# Reading a minibinder interface on LexA, side chain by side chain

A phenylalanine sits in a strand just short of the target's C-terminus, offering both an aromatic ring and a stretch of backbone. Nearby are glutamines, a terminal leucine and a proline-bearing loop. What should a binder place against such a surface?

The target is the SOS-response repressor and protease LexA from Fructilactobacillus: MMKQADYFGREIKRIREDKKFSVRQTALQAQMSNSYLSQIENGLVNIPKPITLEKLAHGLRVPKQTIFKLAGLTNTITDVTGTVHSTLIDVPIIGEIACGSPIIANENIDSYLPTRSESLPNGTNFYLKCRGASMEPKIPDGAYVLIHQQPAVENGQIAAVLLNDNETTLKRVQYQGDQVILVPDNPAPTYQPIILNQDNPGKIIGRAIQVQFNL

The starting design is a minibinder of 94 residues: SAADRYPRFGKLSPNATDEDFERWIRRMLGDPDGKNPDVRKLIKLLRKAMKKARKKGTRLAMQVVPLPDNRVRVYLFNPDSNEPVALLIVKLPD

Predicted complex (target, then binder):
């Protein structure tokens, strides 16, 4: 079992690197020593006390609730009312992508979902509504899937892929030599992989980064 | 909308029980037998959150974000107000 301090430190480092801050810059902003921040990131000290967590949040330029969550302060069963207070950004839900148009175009937008800003990578993000069962059980029919617009994904990641200009699908991507294989997560025999090549082209338009569905 | 008032987990009916939803969640997270302690903790929290939401007449939604090392971040919230209900990190079964 990974120690909680190891996980916390890795997530702090990830946030700092995503912000493109150096250890020195972050430590200065947080009013702590470079060595202490390094010890935190490397899991060499216990999870800091709340006042120090607030300094970390300030140093990383994130809401304090983001750091408190990483420290486990909002994950207890008795704390079911989360403390996250972040800016809501209206993220478009994309229906069909018109041939030749940008993904984020008025004719493609069905509606919007308010999304907490700390959940959004820098760049362009949009939702697709999952149609069908090919990605079950992880992505159920009707779920909203947040897509970060990017031209490629890493092996084993789930991508939104544009097939035949006006068909968008969600599949897990596997690379095999020069081939890109779109793999359904549903093991049922009716769901078959799609091989992208010169004769069957397709375009990765983004990476799935979260799934949202109503209970 | 009317679609938002009914379960959307494949073939679940409008009369699906809390146990049906919990079974679907366990399957989605790769723990159909309920042996994973982090998933059990999530299910207990989900039960409490759904009961509270029903009592208040509010809706509940669930967001799942994959993390490194075979984990997910699970976030429960009211989809109409965006008020948070709970956040958990869940270590998935191998």
């Amino acid at each position: 079992m990974m120690k909680q301090a190891d996980y916390f430190g890795r997530e702090i480092k990830r946030i700092r690197e995503d912000k493109k801050f150096s250890v020195r810059q972050t430590a200065l902003q947080a009013q702590m020593s470079n060595s202490y921040l390094s010890q935190i990131e490397n899991g060499l000290v216990n999870i800091p006390k709340p006042i120090t967590l607030e300094k970390l949040a300030h140093g990383l330029r994130v809401p304090k609730q983001t750091i408190f969550k990483l420290a486990g302060l909002t994950n207890t069963i008795t704390d079911v009312t989360g403390t996250v207070h972040s800016t809501l950004i209206d993220v478009p839900i994309i229906g069909e992508i018109a041939c030749g148009s940008p993904i984020i175009a008025n004719e493609n937008i069905d509606s919007y979902l308010p999304t907490r800003s700390e959940s959004l990578p820098n760049g362009t993000n949009f939702y697709l509504k999952c149609r069908g069962a090919s990605m079950e059980p992880k992505i159920p029919d009707g779920a909203y899937v947040l897509i970060h617009q990017q031209p490629a994904v890493e092996n084993g990641q789930i991508a939104a892929v544009l097939l035949n200009d006006n068909e968008t699908t969600l599949k897990r991507v596997q690379y095999q030599g020069d081939q890109v294989i779109l793999v359904p997560d549903n093991p049922a025999p009716t769901y078959q992989p799609i091989i992208l090549n010169q004769d069957n082209p397709g375009k990765i338009i983004g990476r799935a980064i979260q799934v949202q569905f109503n209970l | 909308s009317a679609a938002d008032r009914y379960p959307r987990f494949g073939k679940l009916s409008p009369n699906a029980t809390d146990e049906d939803f919990e079974r679907w969640i366990r399957r989605m997270l790769g723990d159909p037998d309920g042996k994973n302690p982090d998933v059990r903790k999530l299910i207990k929290l989900l039960r409490k959150a759904m009961k509270k939401a029903r009592k208040k007449g509010t809706r509940l939604a669930m967001q799942v974000v994959p993390l490194p090392d075979n984990r997910v971040r699970v976030y429960l919230f009211n989809p109409d107000s965006n008020e948070p209900v709970a956040l958990l990190i869940v270590k998935l079964p191998d």

All structures here, and all verdicts on binding, are computed rather than measured. Each step alters the binder that is the running best, and a substitution is carried forward only when the variant comes out ahead.

## Step 1: F21K

The starting design cannot be placed reliably on the target, so the contacts of its Phe21, in helix 1, are unknown. What happens with lysine there?

Result: The variant is predicted to bind far better and becomes the running best. Lys21 lies against the target's Leu215. Plausibly its methylene groups cover the leucine while its charged tip stays in water, though without a starting pose this is tentative.

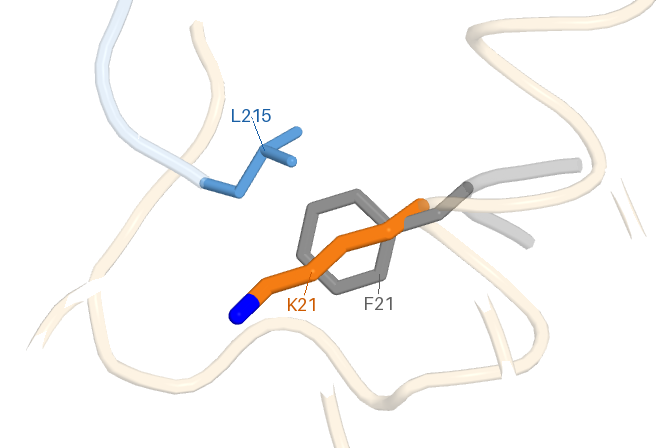
F21K beside target Leu215, with the old side chain in gray, the new one in orange and the target in blue. Dashes in these pictures mark polar contacts in a single prediction; some don't hold up in repeat predictions, and the text doesn't count them.

## Step 2: R59E

Arg59, in a binder loop, only grazes the target's Asn214. Does reversing its charge matter?

Result: The prediction is about level, so Arg59 stays. Glu59 finds no lasting partner. The binder shifts, bringing its Phe9 against target Pro140 and Phe213 and parting its Lys11 from target Asp141. Position 59 seems too peripheral for charge to count.

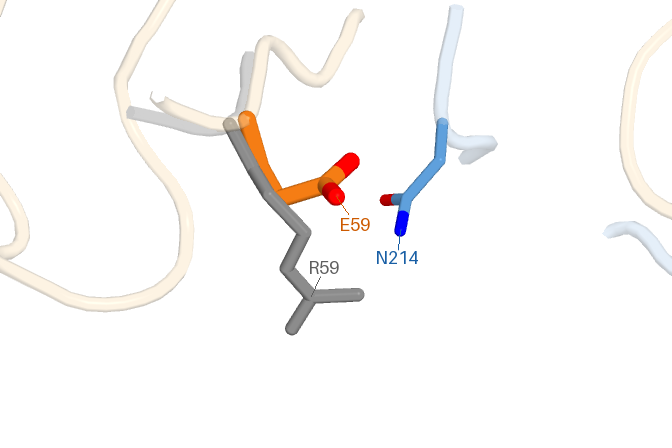
R59E with target Asn214.

## Step 3: M62V

Met62, in binder strand 1, forms a backbone hydrogen bond with target Phe213 and rests against Phe213 and Leu215. How does valine compare?

Result: It scores below the running best. Val62 keeps the backbone bond and the same neighbours, while binder Arg27 leaves target Pro137. A short, branched side chain probably fills this space less well than flexible methionine.

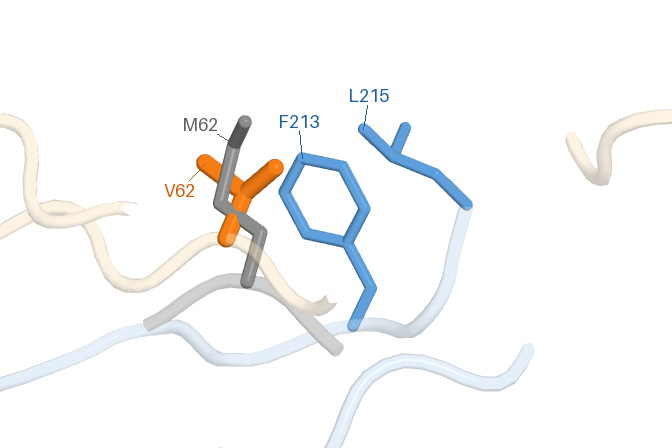
M62V with target Phe213 and Leu215.

## Step 4: F9H

The binder's loop residue Phe9 brushes target Glu136. What does a smaller, more polar ring do?

Result: The two designs score about alike, and Phe9 remains. The pose moves, His9 makes no consistent contact, and binder Lys11 loses target Asp141. The ring apparently contributes little in this design.

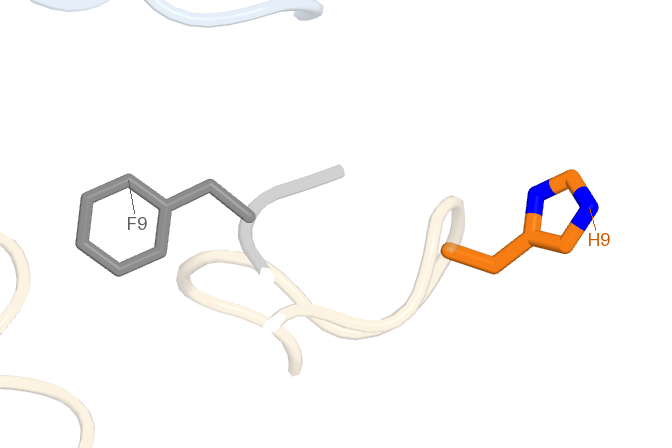
F9H, with the old binder laid onto the new pose and no target residue near enough to draw.

## Step 5: F77I

Phe77, in binder strand 2, leans on target Gln212. What follows from trading its ring for isoleucine?

Result: Predicted binding hardly changes, and Phe77 is retained. Ile77 only skims target Arg116 and Gln212. In the shifted pose, binder Gln63 hydrogen-bonds to Arg116 and meets Gln212, and binder Asn82 bonds to the backbone of target Pro114. Hydrogen bonds from binder Arg73 to target Ser119 and binder Tyr75 to Arg116 disappear, so gains may offset losses.

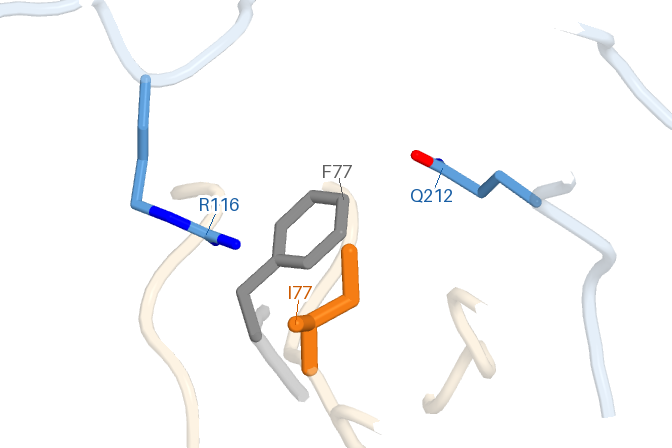
F77I with target Arg116 and Gln212.

## Step 6: M62E

Binder Met62 pairs with the backbone of target Phe213 and covers Phe213 and Leu215. What about glutamate, similar in length but charged?

Result: The variant falls far behind in the prediction, and no dependable bound arrangement emerges. The likely cost is stripping water from a carboxylate to set it between nonpolar side chains.

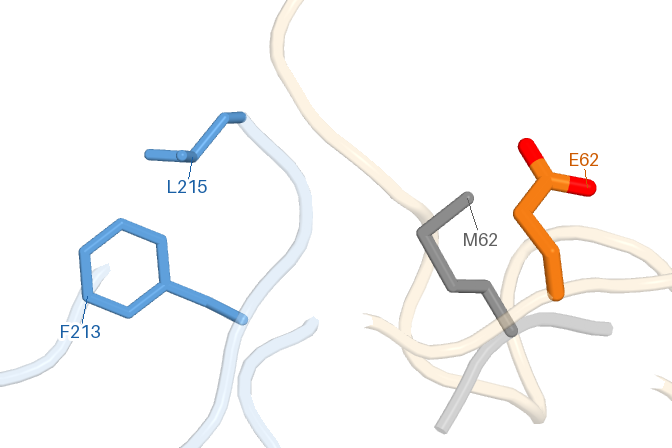
M62E with target Phe213 and Leu215.

## Step 7: K11V

Lys11, in a binder loop, lies against target Asp141. How does valine fare in its place?

Result: It is predicted to bind far worse. The binder repositions, leaving Val11 in faint contact with target Pro140. The contacts do not explain this, since steps 2 and 4 lose Asp141 at no evident cost. Valine's branching may alter the loop's shape.

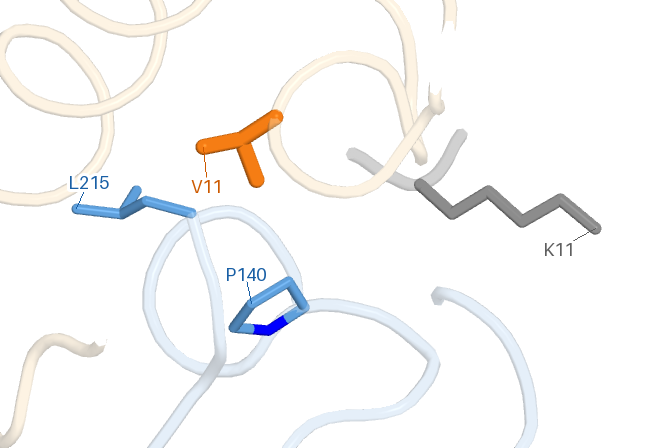
K11V with target Pro140 and Leu215, the old binder laid onto the new pose.

## Step 8: M28V

From binder helix 1, Met28 touches target Pro137, Lys138 and Phe213. What does valine make of this position?

Result: This variant scores far below the running best. Val28 reaches only Phe213, and the pose shifts, bringing binder Ile25 onto target Leu215 and binder Val64 onto Phe213. Methionine's length probably lets it bridge the target's loop and strand. Valine is also less suited to a helix.

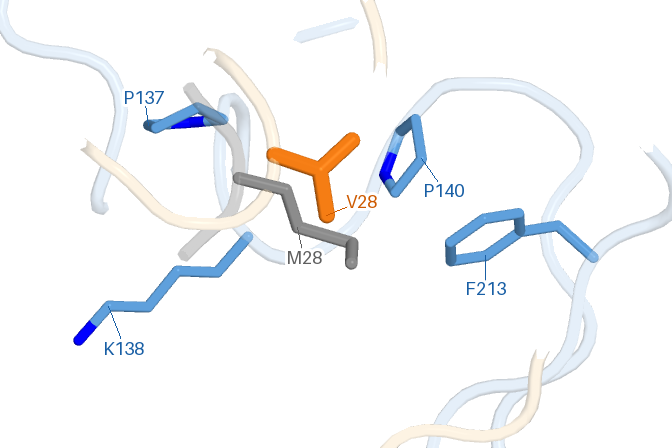
M28V with target Pro137, Lys138, Pro140 and Phe213.

## Step 9: Y75E

Tyr75, in binder strand 2, lies along target Arg116 and hydrogen-bonds to it. What if that arginine is offered a negative charge?

Result: The prediction is roughly a tie, and Tyr75 stays. Glu75 forms a salt bridge with Arg116, but the pose moves, separating binder Arg27 from target Pro137 and binder Arg73 from target Ser119. The charge pair may simply replace interactions of similar worth.

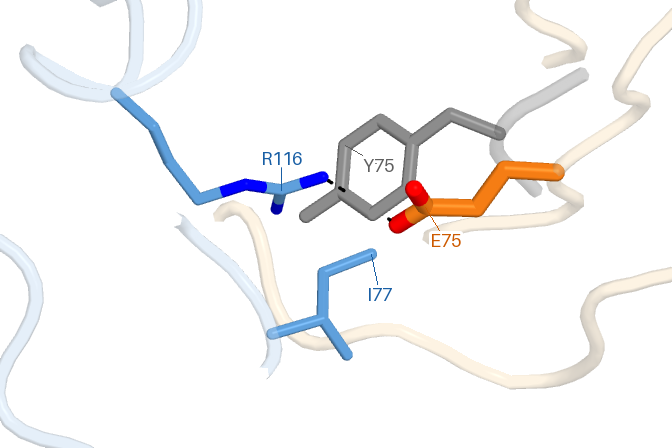
Y75E with target Ile77 and Arg116.

## Step 10: F77Y

Binder Phe77 rests on target Gln212. What does adding a hydroxyl to the ring do?

Result: The variant is predicted to bind worse. Tyr77 hydrogen-bonds to Gln212 in place of the packing. Binder Phe9 gains target Glu136 and Pro137, and binder Leu12 gains target Leu215, while binder Arg27 and Arg73 lose Pro137 and Ser119 respectively. Since isoleucine is tolerated, the hydroxyl may cost more to take out of water than its bond repays.

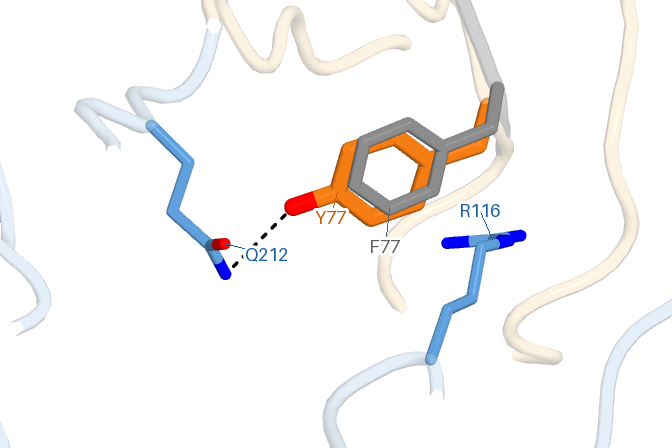
F77Y with target Arg116 and Gln212.

## Step 11: M62Y and N82W

Binder Met62 sits on target Phe213 and Leu215. Asn82, in a binder loop, touches target Leu88 and Pro114 and has a backbone hydrogen bond to target Arg116. What happens when both become large aromatics?

Result: The pair comes out far behind in the prediction, with no trustworthy pose. Either ring could crowd the interface, and their effects cannot be separated.

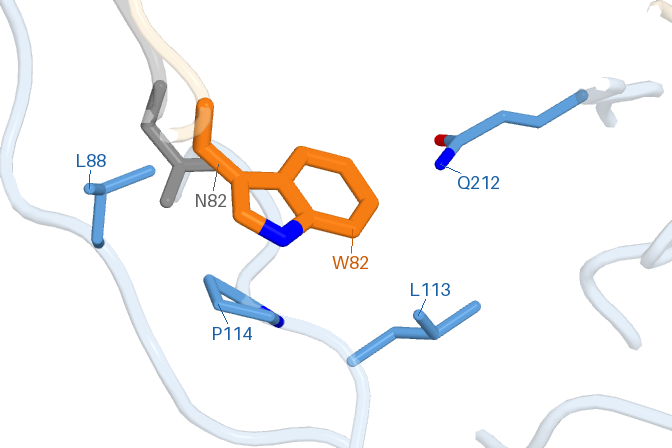
N82W with target Leu88, Leu113, Pro114 and Gln212, the variant laid onto the earlier design's pose.

## Step 12: Q63N

Gln63, in binder strand 1, touches and hydrogen-bonds to target Gln210. Does shortening it by a methylene make a difference?

Result: Predicted binding is much the same, so Gln63 remains. Asn63 bonds to target Gln210 and Gln212. Binder Pro84 gains target Val80, and binder Arg27 loses target Pro137. Either amide length seems to suit these glutamines.

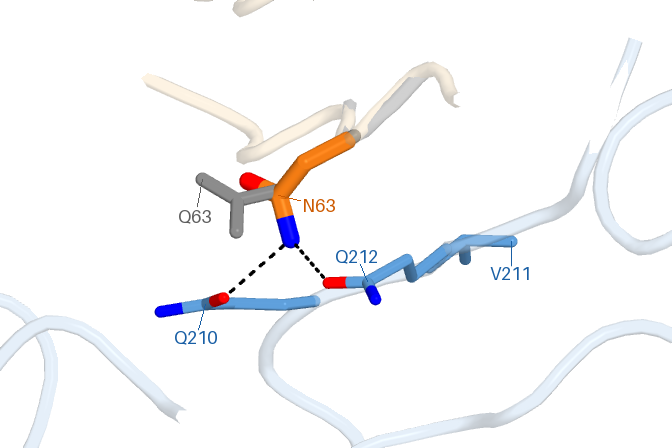
Q63N with target Gln210, Val211 and Gln212, the old binder laid onto the new pose.

## Step 13: A61V

Ala61, in binder strand 1, is only just within reach of target Phe213, Asn214 and Leu215. What does extra bulk do here?

Result: Valine scores about even with alanine and is not kept. Val61 meets target Gln212 in a shifted pose, where binder Phe9 gains target Glu136 and binder Gln63 engages target Arg116. Contacts with target Pro137, Lys138 and Ser119 are lost, perhaps cancelling the gains.

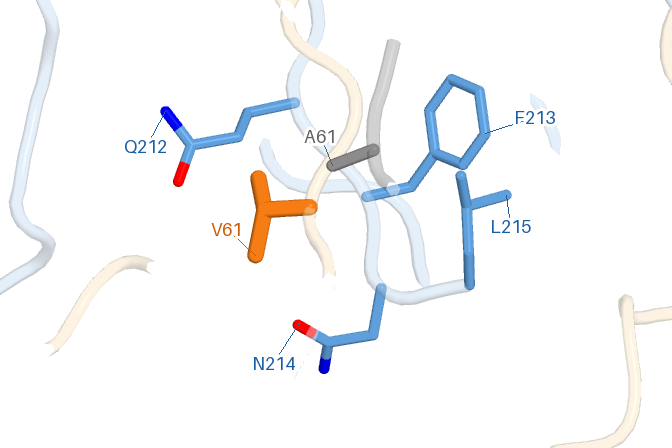
A61V with target Gln212, Phe213, Asn214 and Leu215.

## Step 14: L45I

Leu45, in binder helix 2, has no persistent contact with the target. Does its isomer behave differently?

Result: Neither design pulls ahead in the prediction, and Leu45 stays. The pose moves, but Ile45 likewise finds no regular partner. The helix presumably accommodates either shape.

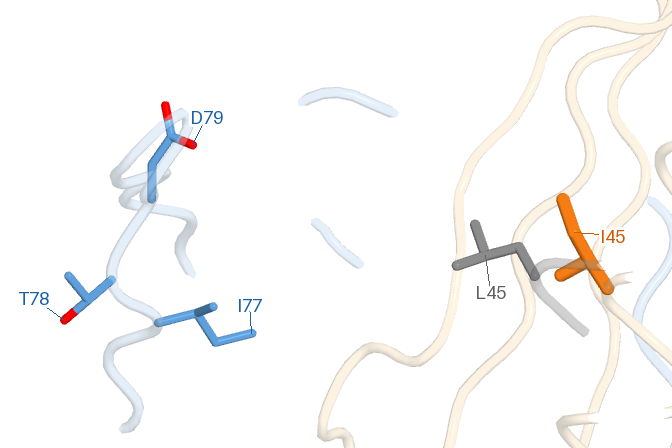
L45I with target Ile77, Thr78 and Asp79.

## Step 15: M62I

Binder Met62 still lies on target Phe213 and Leu215. How does isoleucine, a carbon larger than valine, perform?

Result: It scores below the running best. The pose shifts, though Ile62 preserves the backbone bond and the same partners. As with valine, the contacts alone give no reason. Branching next to the backbone may spoil the fit.

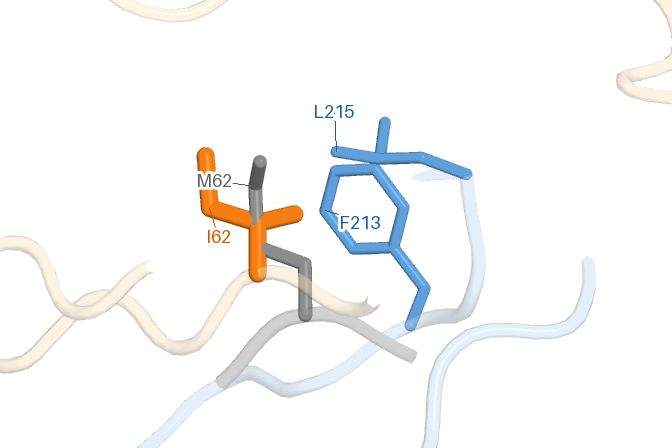
M62I with target Phe213 and Leu215.

## Step 16: W24Y

Trp24, in binder helix 1, presses on target Pro140 and Phe213. What comes of replacing it with tyrosine?

Result: The variant is predicted to bind better, and W24Y joins F21K in the running best. Tyr24 keeps Pro140, gives up Phe213 and hydrogen-bonds to target Glu136. Binder Phe9 settles on target Glu136 and Pro137, and binder Leu12 on Pro140. Binder Lys11, Arg27 and Met28 no longer pack against target Asp141, Pro137 and Lys138 respectively. The hydroxyl suits a carboxylate, and the smaller ring may let the binder's loop draw closer.

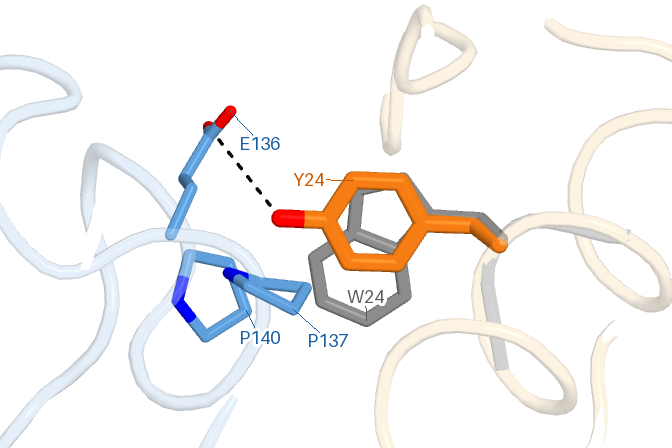
W24Y with target Glu136, Pro137 and Pro140, the old binder laid onto the new pose.

## Step 17: R27F and V65T

Arg27, in binder helix 1, now merely brushes target Pro137, while Val65, in binder strand 1, rests on target Gln210. What if the first becomes phenylalanine and the second threonine?

Result: The pair comes out ahead in the prediction, and both are kept. Phe27 lies against Pro137, and Thr65 hydrogen-bonds to Gln210. Binder Tyr24 also reaches Pro137, and binder Met28 gains a backbone hydrogen bond to target Lys138. Aromatic rings suit proline and hydroxyls suit amides, so either substitution, or both, could be responsible.

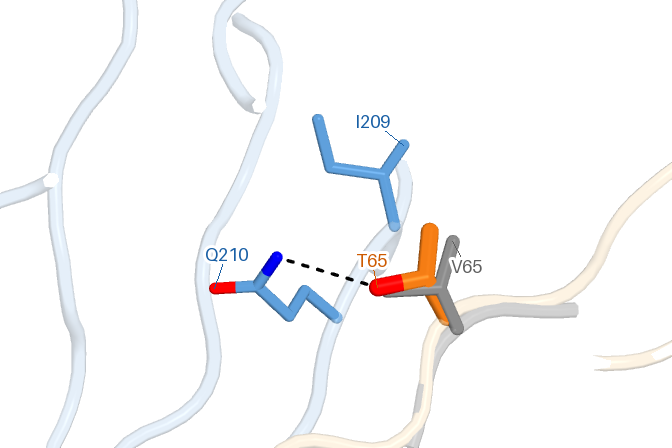
V65T with target Ile209 and Gln210.

## What this target wants from a binder

The best design overall carries F21K, W24Y, R27F and V65T, and is predicted to bind far better than the start, with a confidently modelled interface.

Its sequence is: SAADRYPRFGKLSPNATDEDKERYIRFMLGDPDGKNPDVRKLIKLLRKAMKKARKKGTRLAMQVTPLPDNRVRVYLFNPDSNEPVALLIVKLPD

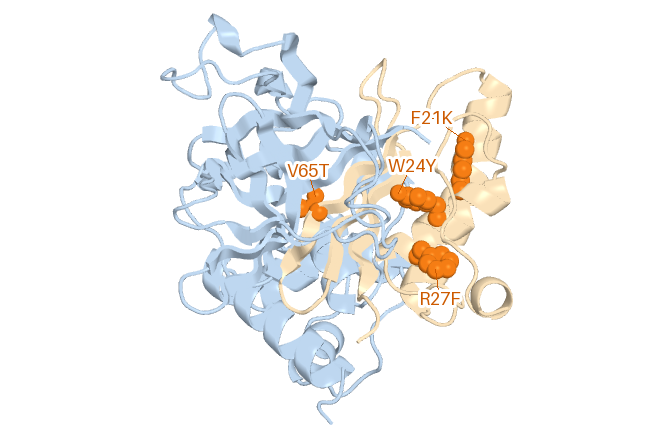
The whole final complex, with the target pale blue, the binder pale orange and side chains that differ from the start as orange spheres.

The predictions favor a binder that pairs with the target's C-terminal strand, with binder Leu60, Met62 and Val64 bonding through the backbone to target Leu215, Phe213 and Val211. They favor nonpolar side chains around Phe213, especially long, flexible methionines at binder positions 28 and 62. Beside Leu215, binder position 21 does much better with lysine than phenylalanine.

Against the target loop from Glu136 to Pro140, the predictions prefer tyrosine to tryptophan at binder position 24. Binder Phe27 on that loop and Thr65 at target Gln210 are supported only as a pair. Facing the target's glutamines, binder position 63 accepts either amide, and position 77 accepts phenylalanine or isoleucine.

The predictions disfavor valine at binder positions 11 and 28, valine, isoleucine and above all glutamate at 62, tyrosine at 77, and the combination of Tyr62 with Trp82. The substitutions tried at 9, 45, 59, 61 and 75 make little difference, even where they add a salt bridge, so a new contact is best weighed against what the rest of the interface gives up.